# Fitting a nanobody to a charged site on GlpE

Charged side chains are well served by water, so a binder that covers them must offer something in exchange. That is the problem at this site on the thiosulfate sulfurtransferase GlpE from Planctomycetia, where helices bearing glutamates and a lysine adjoin loops of mostly uncharged residues.

Target: MKTLTADQLKTRQNQGERLTLINTLNEENFEKTKIPGSLNIPLEAADFEKRVEQAIGGKNQPVVVYCASSQCPSSDKAAKKLDEAGFTAVYDFEGGAEQWQEEGGHLATA

Starting nanobody: DVQLQASGGGSVQAGGSLRLSCVASQNDVFDVLSGWYRQVPGSQRERVALILLDSPFYAGSVEGRFTISRDNAKNSIYLQMNNLKPEDSAVYYCRALSGGIYWGQGTQVTVSS

Predicted starting complex, target first:
């Protein structure tokens, strides 16, 4: 797996890449940390890997996982779990919703 | 809009204590990521303490002396500052991430020797 900064994520989106963004928090916290266009698949879901695979269209498709901030371990754990499950293009947006907002991004409001 | 109001600053001698409060204008503002920052003139704001979900984190310079807490019934977070030192003198700001990043106004803390 690889890591992304907010600038790298924005650059790839602006270049037209279709990167599926997955927020790994529970639903309530997703609503407060949602990058527009992202999906919520909680790390604690029993079928986490299956739901991610279905959402992105196969284990070879690029996927970005994130959570609230660089202090939040849930996206790192999610990225490792997907990597171990054979996903080949896993990115961890370590800075999460906090970095996204700090660098000029907008979050969806609840 | 979310509005944060910080209070509780003041002057105290070294070794003393102060408790800062930050109240939010809406419910559930402090549920995900919130905390306290401080700034000395001529320097950048530095992170002092934060709560991520239910877990507190502290800057090394304040660990063991400061305690951050949250009271959801009062829409508030607090910073209990014990054993204050002159280097803790700064303007303290509260901050929350909840669909956006929101800052309170500063409250001055002055610790004299």

All structures here are computed, and each effect comes from comparing predicted interfaces, with nothing measured. Numbering is sequential along each chain rather than by an antibody scheme. The starting nanobody is the initial working design, and each new design is built on the best so far and compared with it.

## 1. D28N/L33F

In CDR1, binder D28 makes a backbone hydrogen bond to target K32, and L33 rests against target E98. Swapping both is predicted to be severely damaging. No reliable pose emerges. Phenylalanine may be too bulky here, but the two swaps cannot be separated.

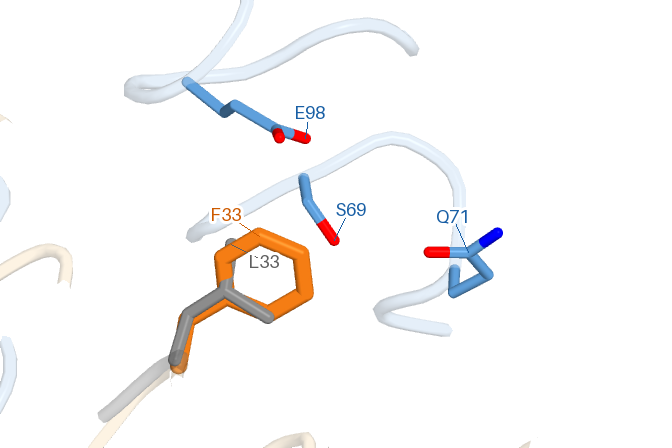
L33F near target S69, Q71 and E98, with the old side chain gray, the new one orange and target residues blue. Each close-up shows one of several predicted models, with close polar atoms joined by dashes; the text counts only contacts that most of the models share.

## 2. L53I

Binder L53, in CDR2, only grazes target N29. Isoleucine is predicted to be tolerated, with no real change, and leucine stays. The new side chain brushes target L25 and N29, so rearranging the same carbons apparently adds little packing.

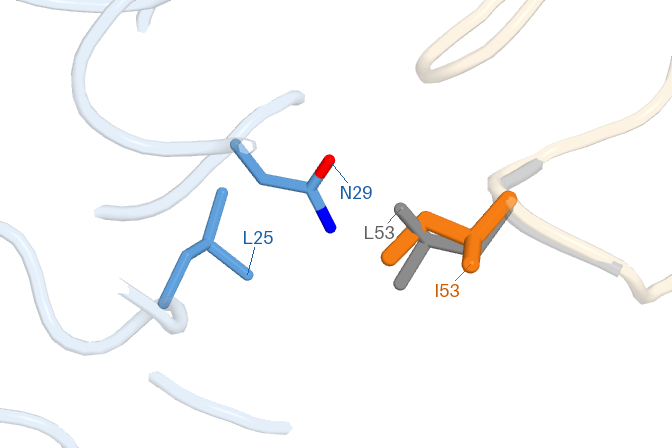
L53I beside target L25 and N29.

## 3. L53R

The same leucine, at the edge of target N29, now becomes arginine. The predicted effect is strongly negative. With no convincing pose to inspect, we can only infer that a charge near target L25 loses water without finding a partner.

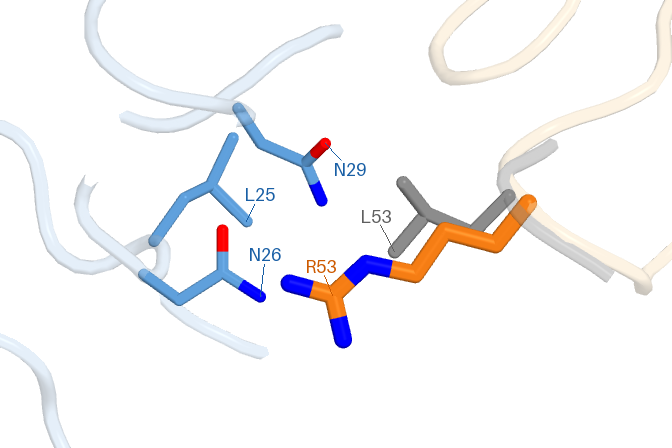
L53R near target L25, N26 and N29.

## 4. L53F

Phenylalanine next takes the place of L53 and its faint contact with target N29. This swap is predicted to improve binding and enters the working design. The ring packs against target L25, N29 and C72, probably filling space that leucine and isoleucine leave open.

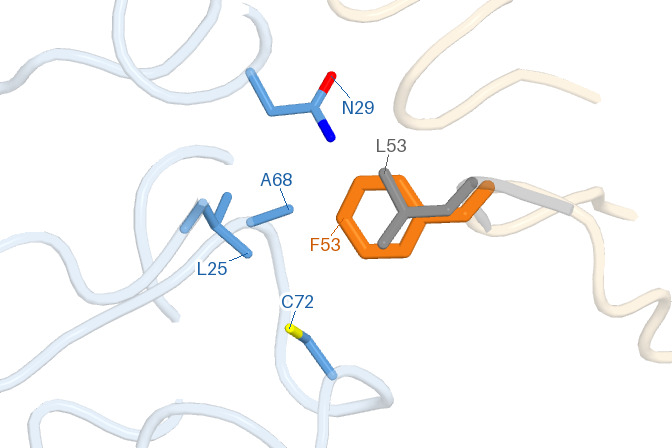
L53F with target L25, N29, A68 and C72.

## 5. L52P/F53L

Binder L52 lies against target Q71 and C72, while F53 spans L25, N29 and C72. The double swap is far inferior by the score. P52 keeps only Q71 and L53 only L25, so CDR2 lets go of C72. Giving up the ring probably accounts for part of the cost.

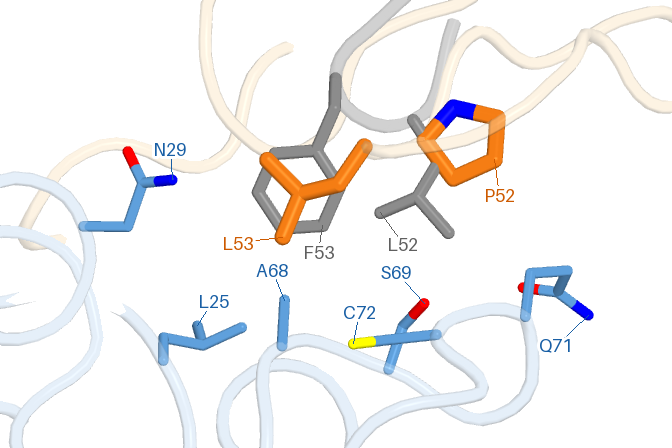
L52P/F53L among target L25, N29, Q71 and C72.

## 6. D28G/G99R

Binder D28 bonds to target K32 through the backbone but sits near the like charge of target E28. G99, in CDR3, shares a backbone-to-backbone hydrogen bond with K32. Together the swaps are predicted to boost binding, and both are carried forward.

Both bonds to K32 survive. G28 removes a likely repulsion, while R99 hydrogen-bonds to the backbone of target E31 and packs against E31, K32 and T109. Either change could supply the gain.

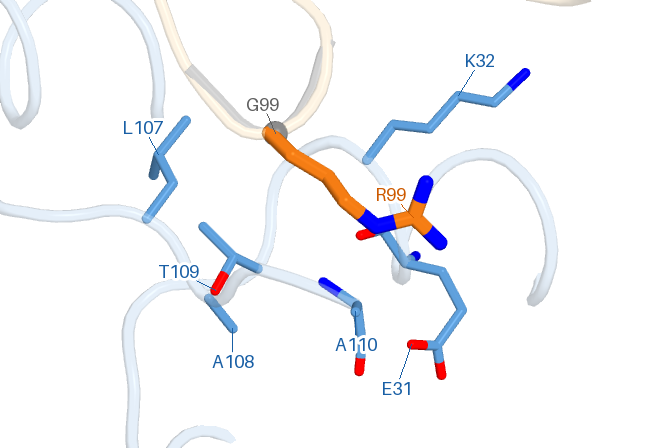
G99R beside target E31, K32 and T109.

## 7. F53Y/S98T

In the working design, F53 contacts target L25 and N29, and S98 in CDR3 skims target K32. These conservative swaps are predicted to impair binding badly, leaving no dependable pose. Tyrosine might bury an unpaired hydroxyl, or threonine's branch might disturb CDR3.

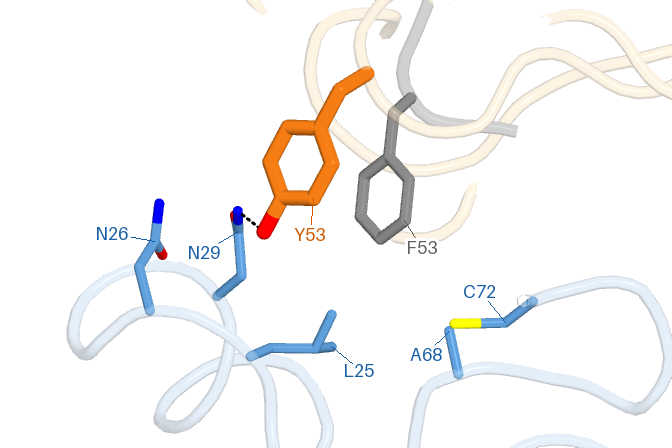
F53Y near target L25, N29, A68 and C72.

## 8. L52P

Here proline alone replaces the leucine that meets target Q71 and C72. The predicted effect is negative. P52 touches only Q71, although binder F53 gains target A68. Proline restricts the backbone and lacks an amide hydrogen, which may matter more than the lost contact.

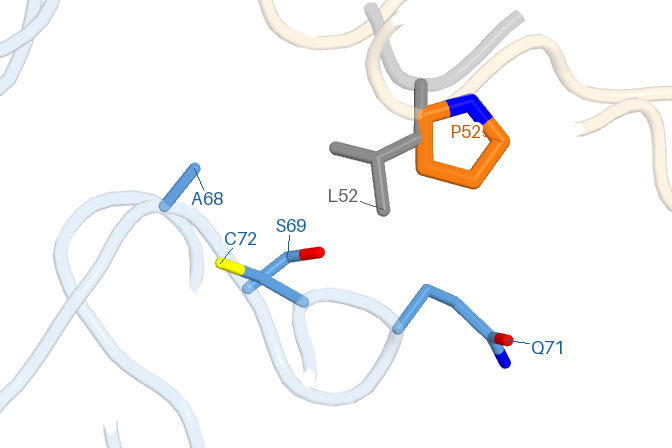
L52P with target A68, Q71 and C72.

## 9. F53A

Alanine replaces the ring that sits on target L25 and N29. This is predicted to diminish binding sharply, and no credible pose remains. A methyl group presumably cannot span the patch, which supports the case for nonpolar bulk here.

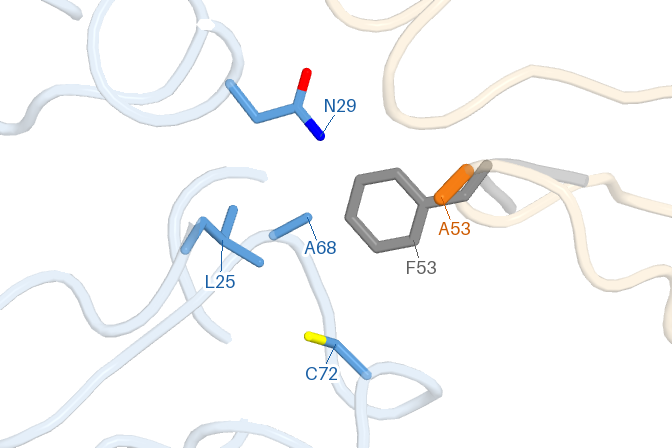
F53A near target L25, N29, A68 and C72.

## 10. D31P

Binder D31, in CDR1, forms a salt bridge with target K32. Proline in its place is predicted to be highly damaging. The complex can no longer be placed reliably, perhaps because one swap both removes the charge pair and constrains the loop.

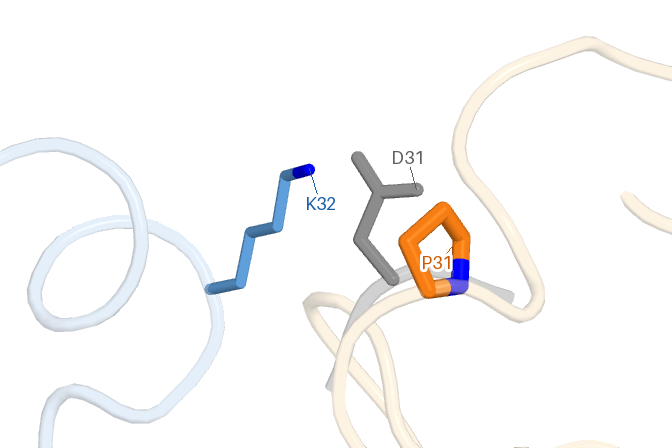
D31P beside target K32.

## 11. L97I/I101V

In CDR3, L97 packs against target E98 and L107, and I101 against target Q101. The variant is markedly inferior by the score and has no trustworthy pose. Both swaps stay hydrophobic, so shape is the likely issue: earlier branching at 97, shorter reach at 101, or both.

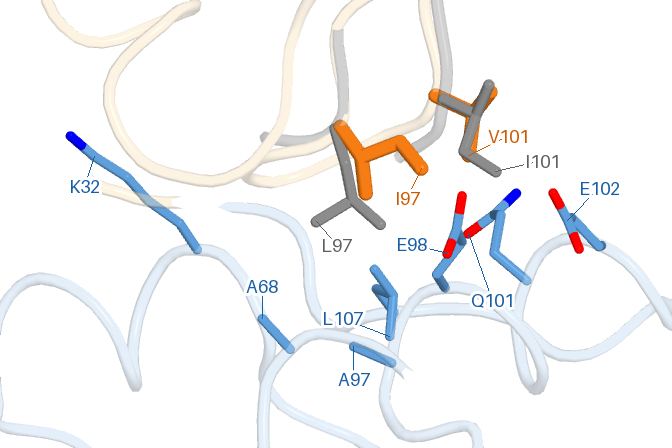
L97I/I101V laid onto the earlier design's pose, near target E98, Q101 and L107.

## 12. R95N/L97V

Binder R95, in CDR3, lies against target E98 and forms salt bridges with E98 and E102; L97 touches E98 and L107. The predicted effect of swapping both is heavily negative, with no clear pose. Short, neutral asparagine cannot replace those bridges, though valine's branching near the backbone may also contribute.

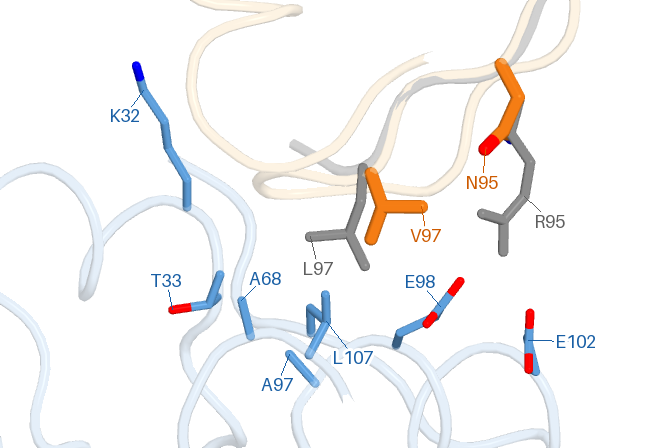
R95N/L97V laid onto the earlier design's pose, near target E98, E102 and L107.

## 13. L52V/R99G

Binder L52 covers target Q71 and C72, and R99 reaches target E31, K32 and T109. The pair of swaps is predicted to impair binding. V52 retains only Q71, and G99 only the backbone bond to K32. Either loss could be responsible.

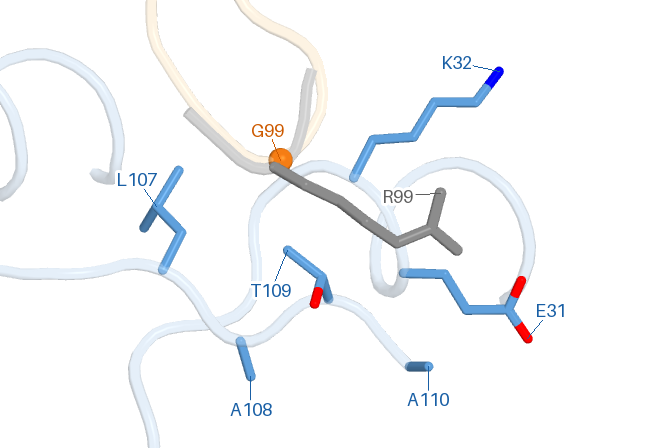
R99G near target E31, K32 and T109.

## 14. L97M/R99P

Binder L97 rests on target E98 and L107, while R99 hydrogen-bonds to the backbones of target E31 and K32. These swaps are predicted to be tolerated, with essentially no change, so the working design stands.

M97 packs against target A97 and E98, and P99 against K32. The hydrogen bonds from positions 99 and 28 disappear, but binder S98 and G100 gain backbone bonds to target Q101, and F53 reaches A68. The new contacts seem to offset the losses.

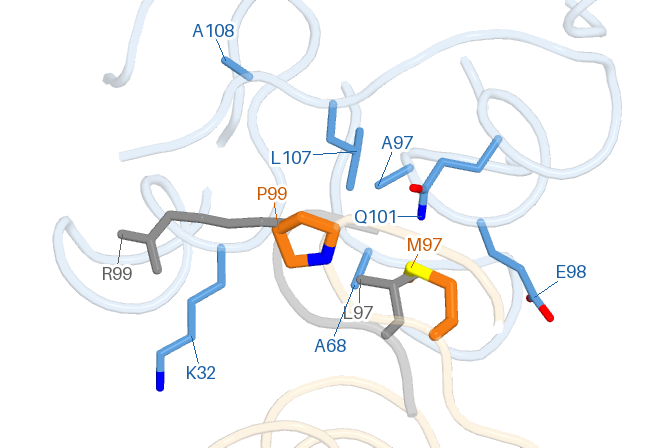
L97M/R99P among target K32, A97, E98 and Q101.

## 15. L52V/R99N

Valine again replaces L52, next to target Q71 and C72, and this time asparagine replaces R99, next to target E31, K32 and T109. The combination is predicted to diminish binding greatly.

V52 keeps both partners and N99 holds on to K32, but its E31 and T109 contacts vanish, and binder V32 loses target T33. Only position 99 differs from design 13, and the contacts do not readily explain why asparagine fares worse than glycine.

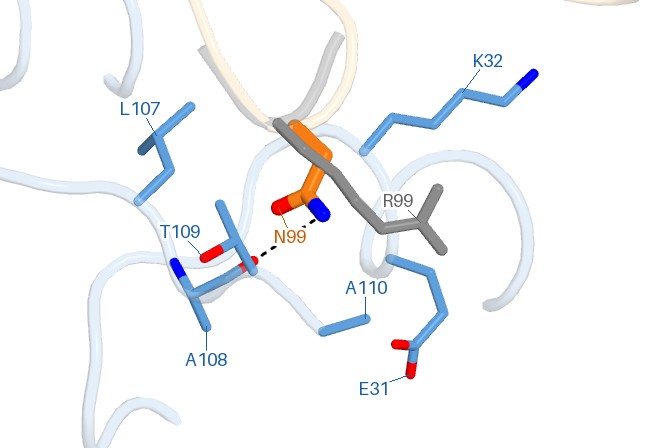
R99N near target E31, K32 and T109.

## 16. L52A/S98F

Binder L52 packs against target Q71 and C72, whereas S98 hardly reaches target K32. Swapping them is predicted to be advantageous, and both changes are kept.

A52 only grazes Q71, but F98 packs against K32, plausibly along the lysine's hydrocarbon stem. Binder L50 now meets Q71, and F53 and L97 meet target A68, while R99 stops packing on E31. The smaller residue at 52 may let its neighbors settle closer, though neither swap is tested alone.

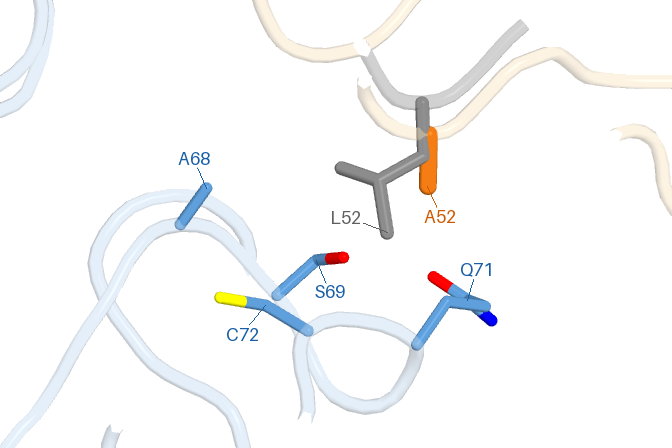
L52A with target A68, Q71 and C72.

## What this target wants

Design 16 is the best overall. It carries D28G/L52A/L53F/S98F/G99R and is predicted to bind far better than the start, with a confidently modelled interface.

Final nanobody: DVQLQASGGGSVQAGGSLRLSCVASQNGVFDVLSGWYRQVPGSQRERVALIAFDSPFYAGSVEGRFTISRDNAKNSIYLQMNNLKPEDSAVYYCRALFRGIYWGQGTQVTVSS

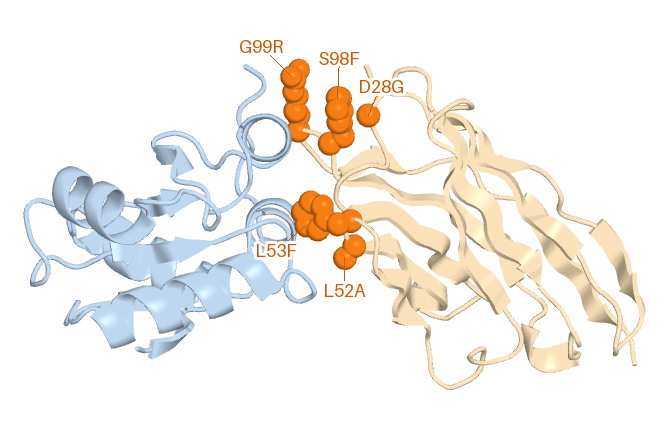
The final complex, with the target pale blue, the binder pale orange and changed side chains as orange spheres.

The predictions favor charge pairs supported by nonpolar packing. Binder R95 and framework R47 meet target E98, with R95 also reaching E102, while binder D31 pairs with target K32. Binder V32, F98 and R99 surround that lysine, and G28 avoids a second acid near target E28. Binder L33, L97 and I101 pack along the helix bearing E98 and Q101.

The clearest single gain is phenylalanine at 53, over target L25, N29, A68 and C72. Position 52 can be small, at least alongside F98.

The predictions disfavor arginine or alanine at 53 and proline at 31 or 52. Evidence from paired swaps is less certain, but it warns against tyrosine at 53, isoleucine or valine at 97, asparagine at 99 and giving up R95.